Designing a minibinder against RimM

The target was the ribosome maturation factor RimM from Anaeromyxobacter sp. The site lay in the C-terminal part of the sequence used, where strands and loops present a mix of hydrophobic and acidic side chains.

Target sequence: MARIRLGKVVRAVGLKGHLGVAGSEGALATVRRIALRREGEPEPPLQEVLEARPQGRLWAVRIEGVSDRTSAEAWVGAEVLALREDLPEAGEARHYWADLEGLPVVTVAGAAIGTVTGLYETGGVDVLVVTTEEGGEKLVPLAPYVEVDVAGRRVVVDPPEGLLD

Starting minibinder, 94 residues: HLVEINGILPNDLLVAFKEVKKELKKEIKRRGIKLTDRKARVVIVLVLNELYNFYKEQKKKKPGGELVVSFTTRAFIENFPDGRLIVLPDVEPN

Folding the sequences together gives this model.
């Protein structure tokens, strides 16, 4: 089953082992299990989520086996992953990378812009990396003028003139 | 790191995009950041997106009027291990 990147551990929070996770909203409130992946690690084990709550622009997440600040600090830089099957449907403003990868990007007039090849998570408005047919790159904010049609397997955009140039 | 842009917004949104982008590129270069850096390009597009949001809100309040405002937006690049960018726009009417 595909694993979805929910965010990244950016710091320890408090003294009880909470992981400060950036780059995710909503999904961490309900997800039952996450995996923490460090650079170069193969598929890490899923661990039970004991607590998840918003804290500023982060989520404070505590998992089984991480119970103090020192242990939580060791995870700074790790990616936070979940199984797609454990996540709610992405009917809200959030989009999972597995749902976005490879989608064609077109204007409302039907003109092709390119293909989604990346996602830059900002903690606020995420940005799609779109590779054009010529091999160039356009950066498209996930804003109200962008419609992600996962069922139809496309992204339709209608940005104001000059914004994406 | 905090990137701050100040100026008077023209009524034409396309002109405003060009002027703000020009100022952003100047500030990015002044800070020694390459304009080809993806983080820099992400900052530019997010600031333009916030400018668009601001422009829409101002047009609702003052339809057809000349838009003469002091525009300040802040882009904050935090030292996250993954280089995550946080954009904190702060735009005020004149």
């Amino acid at each position: 089953m595909a694993r979805i990147r929910l965010g990244k551990v950016v710091r320890a929070v408090g003294l009880k082992g909470h992981l400060g996770v950036a780059g995710s909203e909503g999904a961490l409130a309900t997800v039952r299990r996450i995996a923490l992946r460090r650079e170069g690690e193969p598929e890490p084990p899923l661990q039970e989520v004991l607590e998840a709550r918003p804290q500023g622009r982060l989520w404070a997440v505590r998992i089984e086996g991480v119970s103090d600040r020192t242990s939580a600090e060791a995870w700074v830089g790790a990616e936070v992953l979940a199984l797609r099957e454990d996540l709610p449907e992405a009917g809200e403003a959030r989009h999972y990378w597995a749902d976005l990868e490879g989608l064609p990007v077109v204007t409302v007039a039907g003109a092709a812009i390119g293909t989604v090849t990346g996602l830059y998570e900002t903690g606020g408005v995420d940005v799609l990396v779109v590779t054009t047919e010529e091999g160039g790159e356009k950066l498209v904010p996930l804003a109200p003028y962008v419609e992600v049609d996962v069922a139809g397997r496309r992204v339709v955009v209608d940005p104001p003139e000059g914004l994406l140039d | 790191h905090l990137v701050e842009i100040n100026g008077i917004l023209p009524n034409d949104l396309l002109v405003a995009f060009k002027e703000v982008k020009k100022e952003l590129k100047k500030e990015i270069k002044r800070r020694g950041i390459k304009l080809t850096d993806r983080k820099a390009r992400v900052v530019i597009v997010l600031v333009l997106n916030e400018l668009y949001n601001f422009y829409k809100e101002q047009k609702k309040k003052k339809p057809g009027g000349e838009l003469v405002v002091s525009f300040t937006t802040r882009a904050f690049i935090e030292n996250f291990p993954d280089g995550r960018l946080i954009v904190l726009p702060d735009v005020e009417p004149n």

All structures and outcomes described here were computed, and none was measured in an experiment.

In the starting model, binder helix 1 placed L13, L14 and F17 against the target loop from P160 to L163. Binder helix 2 supplied the rest of the interface, from R38 and R41, which formed salt bridges with target E137, through a hydrophobic middle to N49 and Y52 beside target Y145. Each step mutated the best design so far, called the parent, and was compared with it. Mutations were carried forward only where stated.

1. F17Y with N49L gave a poorer predicted binder. Binder Y17 kept target G162 and L163 but lost P160 and E161. Binder L49 added packing against target V125 and A143, but leucine cannot make the hydrogen bond that asparagine had made to target Y145. The pose shifted, and the cost could not be assigned to either mutation alone.

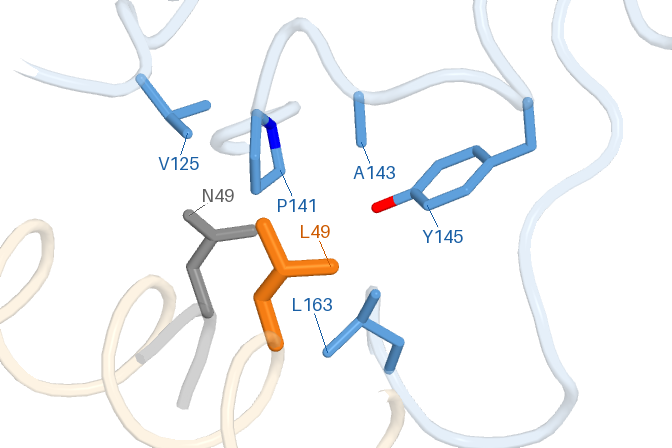
N49L near target V125, P141, A143 and Y145, with the old side chain in gray, the new one in orange and target residues in blue. These views use one predicted model apiece and draw its polar contacts as dashes; the text goes by what most predictions agree on, which may be fewer bonds.

2. F17M and N49H also made the design a poorer predicted binder. Binder H49 preserved the hydrogen bond to target Y145, while M17 lost target P160 and E161 in a shifted pose. That loss was shared with step 1, which suggested that phenylalanine fitted this loop better, although position 49 had changed both times.

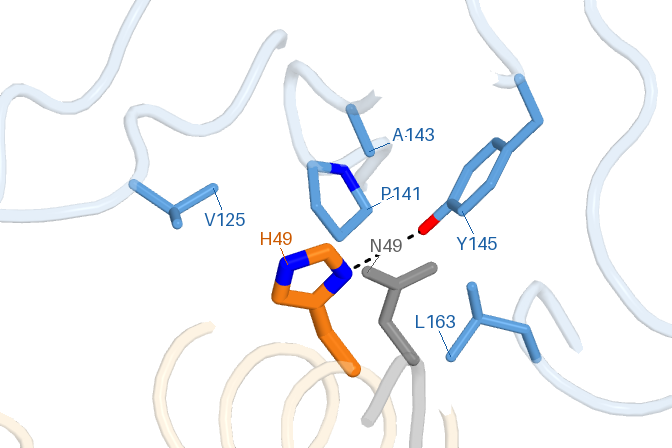
N49H among target V125, P141, A143, Y145 and L163.

3. With Y52H and L88R, predicted binding was about the same. The smaller ring of binder H52 still met target Y145 and P160 but no longer reached L163. Binder R88, replacing a leucine with no steady contact, formed a salt bridge with target E121 but also approached the like-charged target R94. Gains and losses may have cancelled as the pose moved.

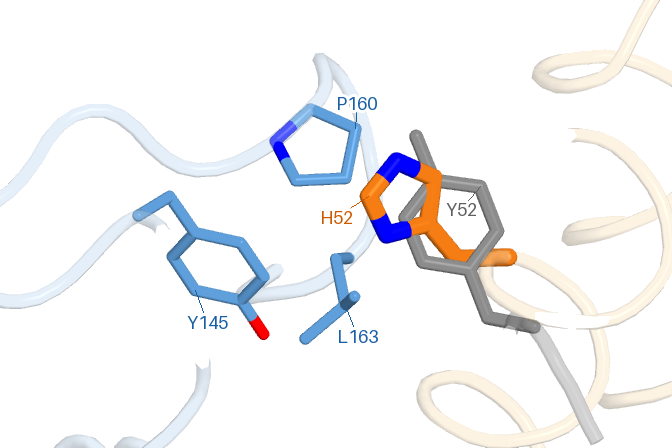
Y52H beside target Y145, P160 and L163.

4. The combination of F17I, K21E and V45T was a far poorer predicted binder. Binder I17 lost target P160 and E161, and E21 gave up the lysine's faint contact with target G162 and D165, possibly repelled by the aspartate. Binder T45 stayed on target L139 and P141 but brought a hydroxyl to that nonpolar surface. The pose shifted, and binder N49 lost its hydrogen bond to target Y145.

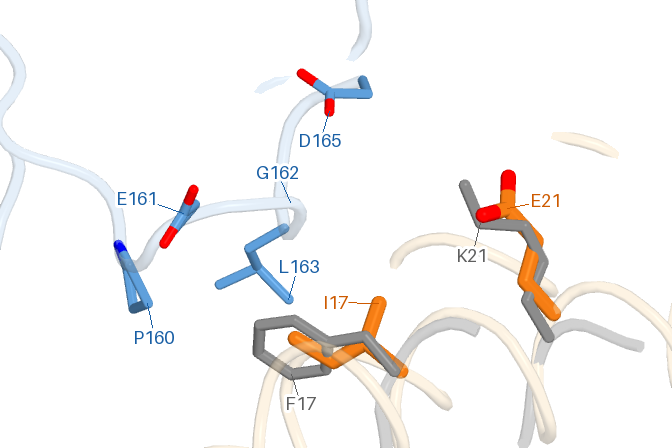
F17I and K21E with target P160 to L163 and D165.

5. N49L, G83Y and L88D left predicted binding essentially unchanged. Binder L49 again traded its hydrogen bond for wider packing. In a shifted pose, binder Y83 lay against target T122, R84 hydrogen-bonded to target S24 and the R57 backbone, and D88 sat near the like charge of target E101. N49L was therefore tolerable in this company, perhaps because the strand contacts compensated.

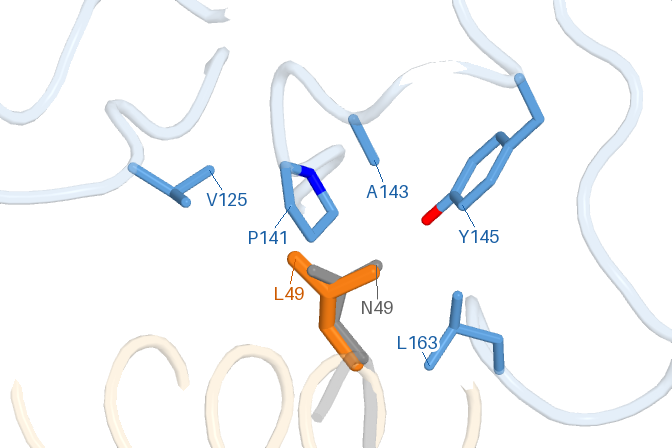
N49L near target V125, P141, A143 and Y145, with the old binder laid onto the new pose.

6. R84L, I86N and L88E produced neither a better nor a poorer predicted binder. These positions in binder strand 3 had at most grazed the target, and the same held afterwards. As the pose moved, binder L85 gained target S24 and E121 while R41 and V45 came off target L139, apparently an even exchange.

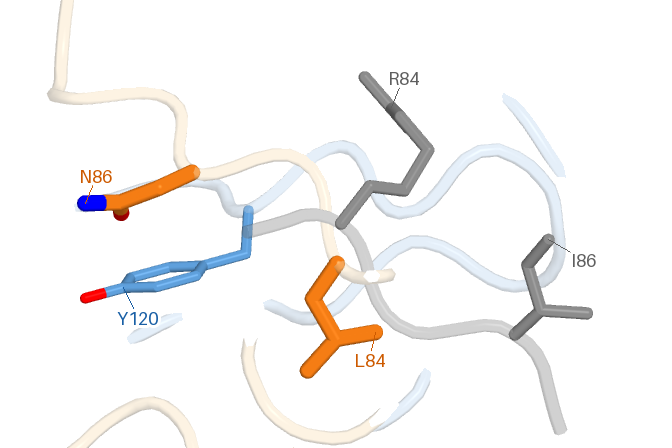
R84L and I86N near target Y120, with the old binder overlaid on the new pose.

7. K21Y plus R84F yielded a much poorer predicted binder. Binder K21 had only brushed target G162 and D165, and binder R84 target T122 and G123. With aromatic rings replacing both positive side chains, the binder could not be placed reliably. Such light original contacts did not explain so large a loss.

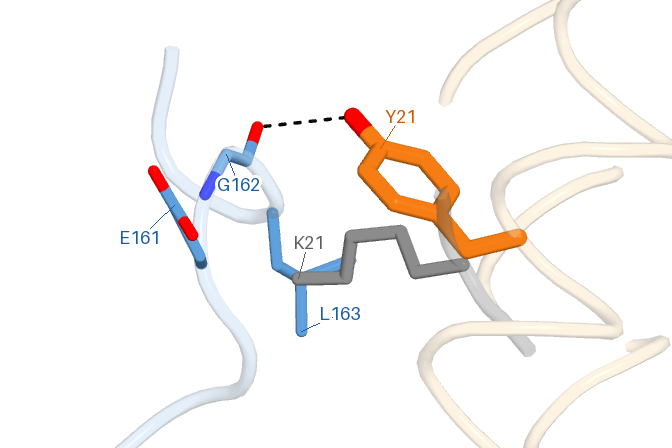
K21Y near target E161, G162 and L163, with the old binder laid onto the new pose.

8. L46I, L48W and N49F made a far poorer predicted binder. In the parent, binder L46 had rested on target T122, V125 and V127, L48 on target L163, and N49 on target P141 while bonding to Y145. The mutant had no dependable pose. Large rings and altered branching may have overcrowded this closely fitted helix face.

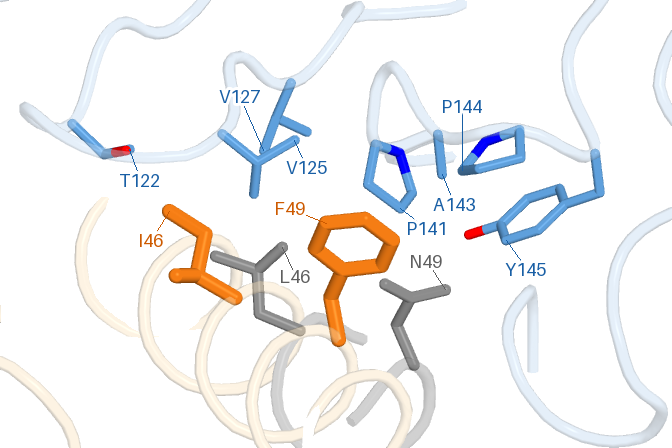
N49F and L46I among target T122, V125, V127, P141 and Y145.

9. H1Q with D90E gave a better predicted binder, which became the parent. Neither binder position touched the target steadily before or after, and binder V45 lost its packing against target L139. The contacts did not account for the gain.

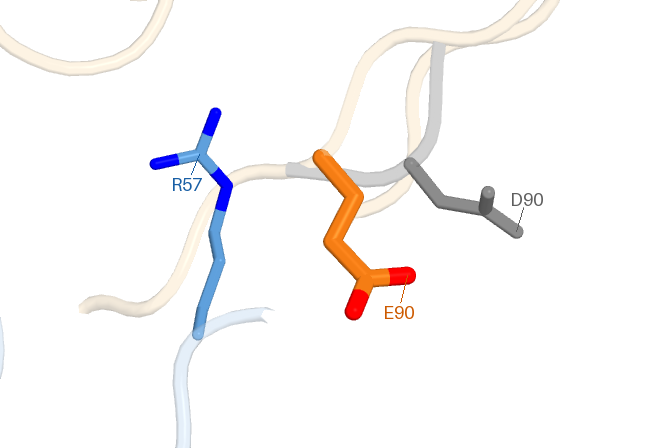
D90E near target R57, with the old binder overlaid on the new pose.

10. E50W, Y52W and F80E resulted in a poorer predicted binder. Binder W52 gained target P144 but lost L163, W50 found no steady partner, and E80 only skimmed target V10. The pose shifted, separating binder L13 from target P160 and breaking the parent's backbone hydrogen bond between binder V87 and target T122. A new salt bridge from binder D82 to target R5 evidently did not make up the difference.

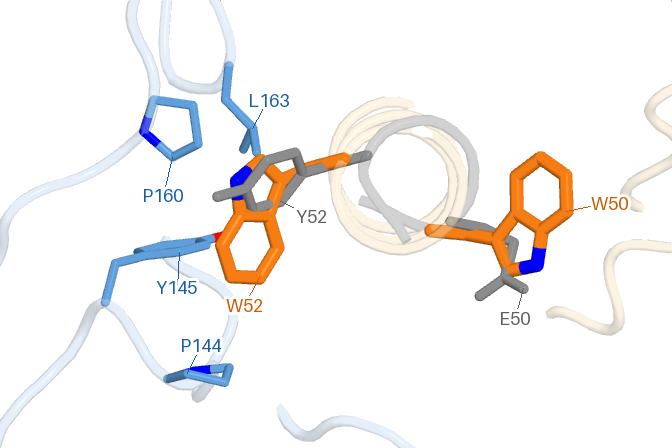
Y52W and E50W with target P144, Y145, P160 and L163, the old binder laid onto the new pose.

11. N11T, K62H and P89V made a better predicted binder, and all three were carried forward. Binder loop positions 11 and 62 remained without steady contact. Binder V89 gained a backbone hydrogen bond to target R57, and binder K39 settled against target Y120. Replacing proline frees a backbone NH and suits a strand, a plausible cause, though P89V was not tested alone.

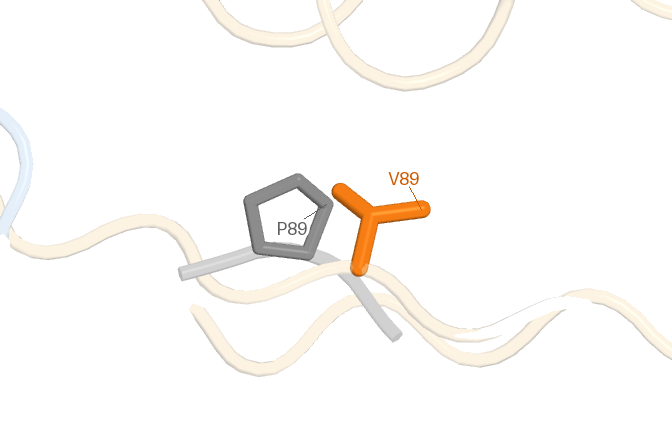
P89V, with no target residue near enough to be drawn.

12. The design with E50Y and I86L was a better predicted binder and became the parent. Binder Y50 packed against target V125, where glutamate had made no steady contact, while L86 left target V10 and lightly touched T122 and G123. Binder V42 gained target V127 and V45 regained target L139, although L46 lost target P141. Broader hydrophobic packing along helix 2 may have supplied the gain.

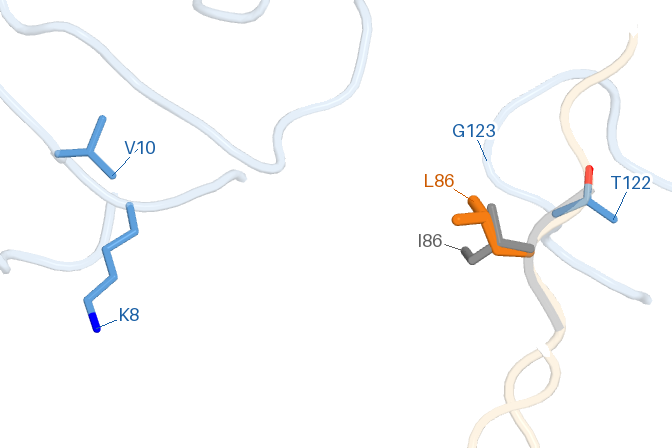
I86L near target K8, V10, T122 and G123.

13. A40R and the reversal L86I made no real difference to predicted binding. Binder position 40 had no steady contact as either residue, and I86 returned to target V10 while also packing against T122. This suggested that leucine at binder position 86 was not essential to the previous gain.

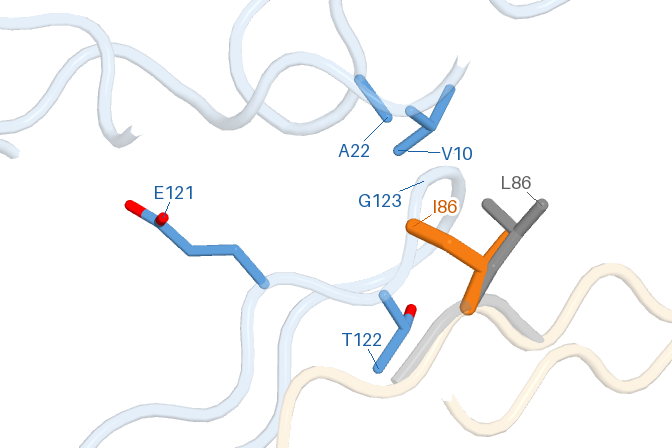
L86I near target V10, A22 and E121 to G123, with the old binder overlaid on the new pose.

14. R38M with R41I gave a far poorer predicted binder. Both binder arginines had formed salt bridges with target E137, with R38 also lying against target Y120 and V129, and R41 against target L139. No trustworthy pose remained. Nonpolar replacements cannot pair with a carboxylate, so the arginines probably anchored this end of the helix, though their separate roles were unresolved.

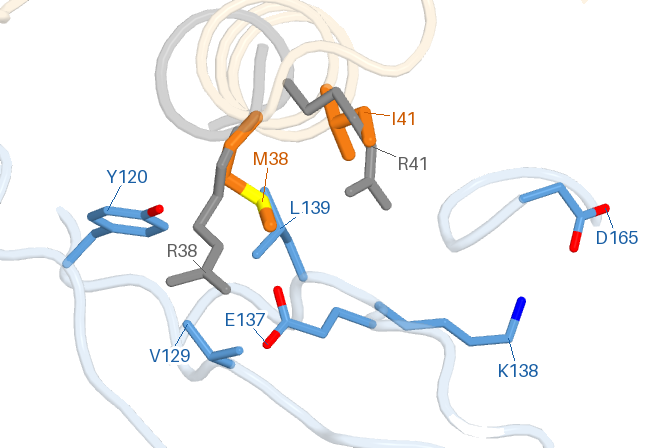
R38M and R41I with target Y120, V129, E137 and L139.

15. After P10T and V15K, the design was about as good a predicted binder as its parent. Neither binder position engaged the target before or after, consistent with the outcome. Changes elsewhere, including a salt bridge from binder E4 to target R57, brought no net benefit.

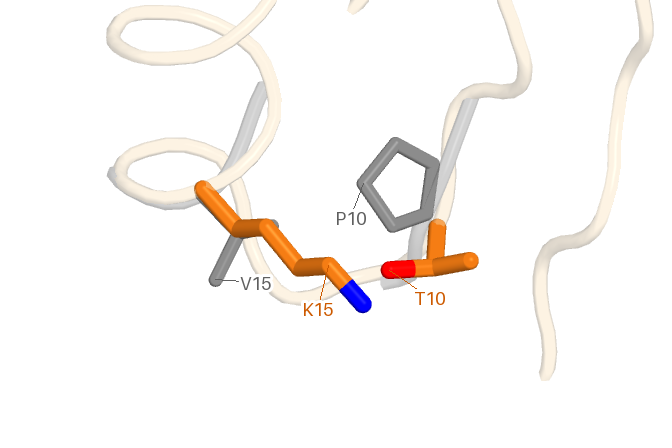
P10T and V15K, with the old binder laid onto the new pose and no target residue close enough to draw.

16. L85N and V87T led to a much poorer predicted binder. Binder V87 had packed against target T122 and bonded to it backbone to backbone, whereas T87 did neither. Binder N85 lost the leucine's light touch on target E121 and T122, and helix 2 lost contacts with target Y120, V127 and the E137 backbone. The polar pair may have loosened the strand's hold on the target.

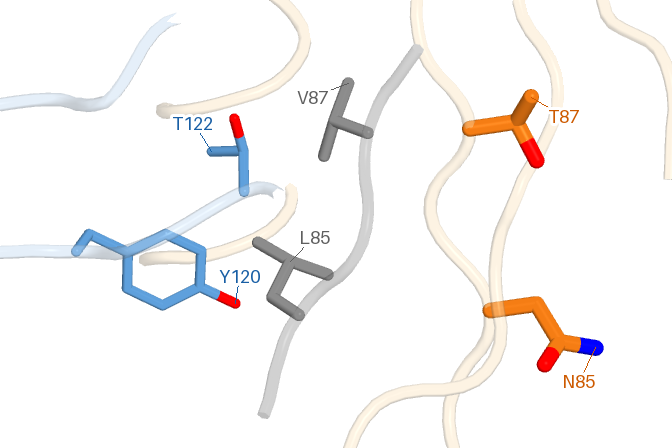
V87T and L85N beside target Y120 and T122.

17. I8K with the reversal Y50E left predicted binding about level. Binder position 8 stayed out of steady contact. Binder E50 exchanged the tyrosine's packing on target V125 for a salt bridge with target R57, which may have compensated. Taken with step 13, this left neither mutation of step 12 clearly responsible for that improvement.

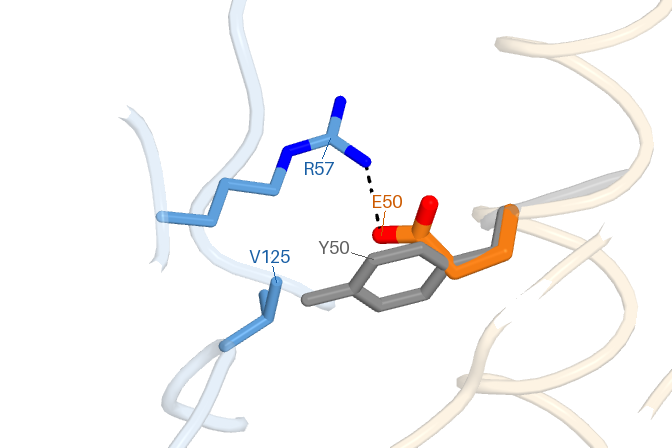
Y50E with target R57 and V125, the old binder overlaid on the new pose.

18. L13I and V42I made the design a poorer predicted binder. Binder I13 lost the leucine's contact with target P160, and F17 came off that proline too. Binder I42 kept target Y120, V127 and L139, but neighbouring K39 and V45 lost target Y120 and V127, respectively. Even small changes in side-chain shape appeared to disturb the surrounding fit.

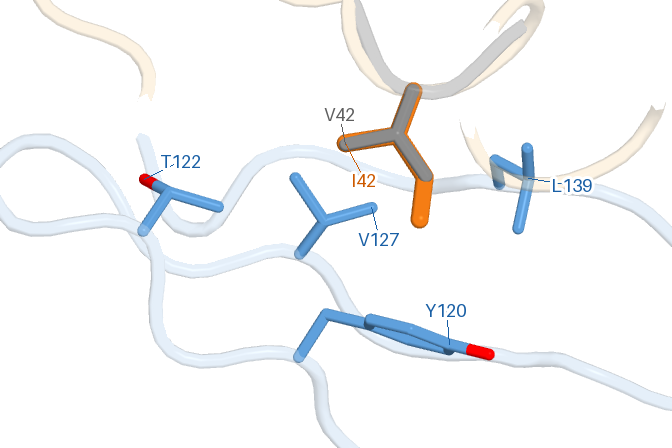
V42I among target Y120, T122, V127 and L139, with the old binder laid onto the new pose.

19. V42W with Y52F was a far poorer predicted binder. It adopted a different pose, in which binder W42 met target Y120 and T122 but not V127 or L139. Binder F52 lay on target V125, away from the tyrosine's partners Y145, P160 and L163. Tryptophan was probably too bulky for the valine's space, although the missing hydroxyl at binder position 52 could also have mattered.

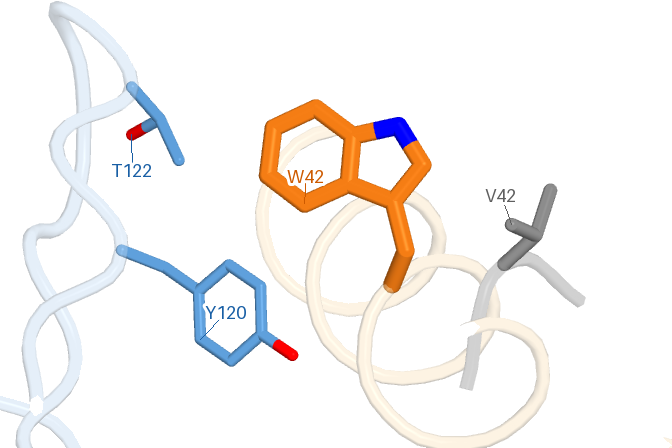
V42W beside target Y120 and T122, with the old binder overlaid on the new pose.

The best design overall came from step 12 and carried H1Q, N11T, E50Y, K62H, I86L, P89V and D90E. It was a far better predicted binder than the start, with a confidently modelled interface.

Final sequence: QLVEINGILPTDLLVAFKEVKKELKKEIKRRGIKLTDRKARVVIVLVLNYLYNFYKEQKKKHPGGELVVSFTTRAFIENFPDGRLLVLVEVEPN

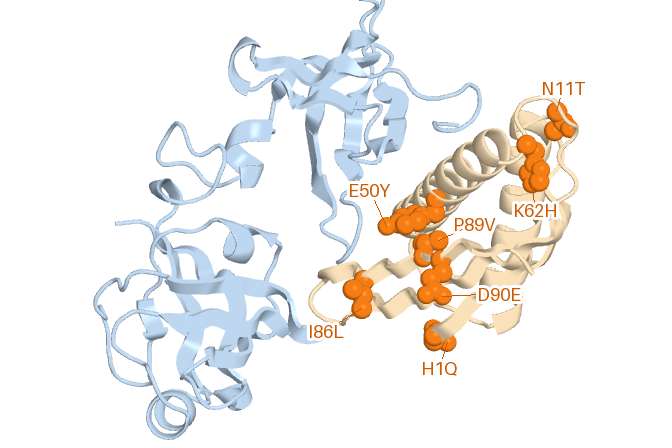
The whole final complex, with the target in pale blue, the binder in pale orange and side chains that differ from the start as orange spheres.

The predictions favored an interface carried by binder helix 2. At one end, arginines at 38 and 41 paired with target E137. In the middle, modestly sized aliphatic residues, binder V42, V45 and L46, covered target Y120, V125, V127, L139 and P141. At the other end, binder N49 and Y52 met target Y145, though leucine and histidine, respectively, were tolerated in some combinations. Binder position 50 accepted tyrosine or glutamate.

On the flanks, the models favored binder L13 and F17 against the target loop around P160, and a strand 3 with nonpolar L85 and V87 near target T122 and valine in place of proline at 89. Since mutations always came in groups, these preferences remained inferences. The changes to avoid, as predicted, were removing the arginine pair, crowding the middle of helix 2 with large rings, replacing F17, and putting polar side chains at binder positions 45, 85 and 87.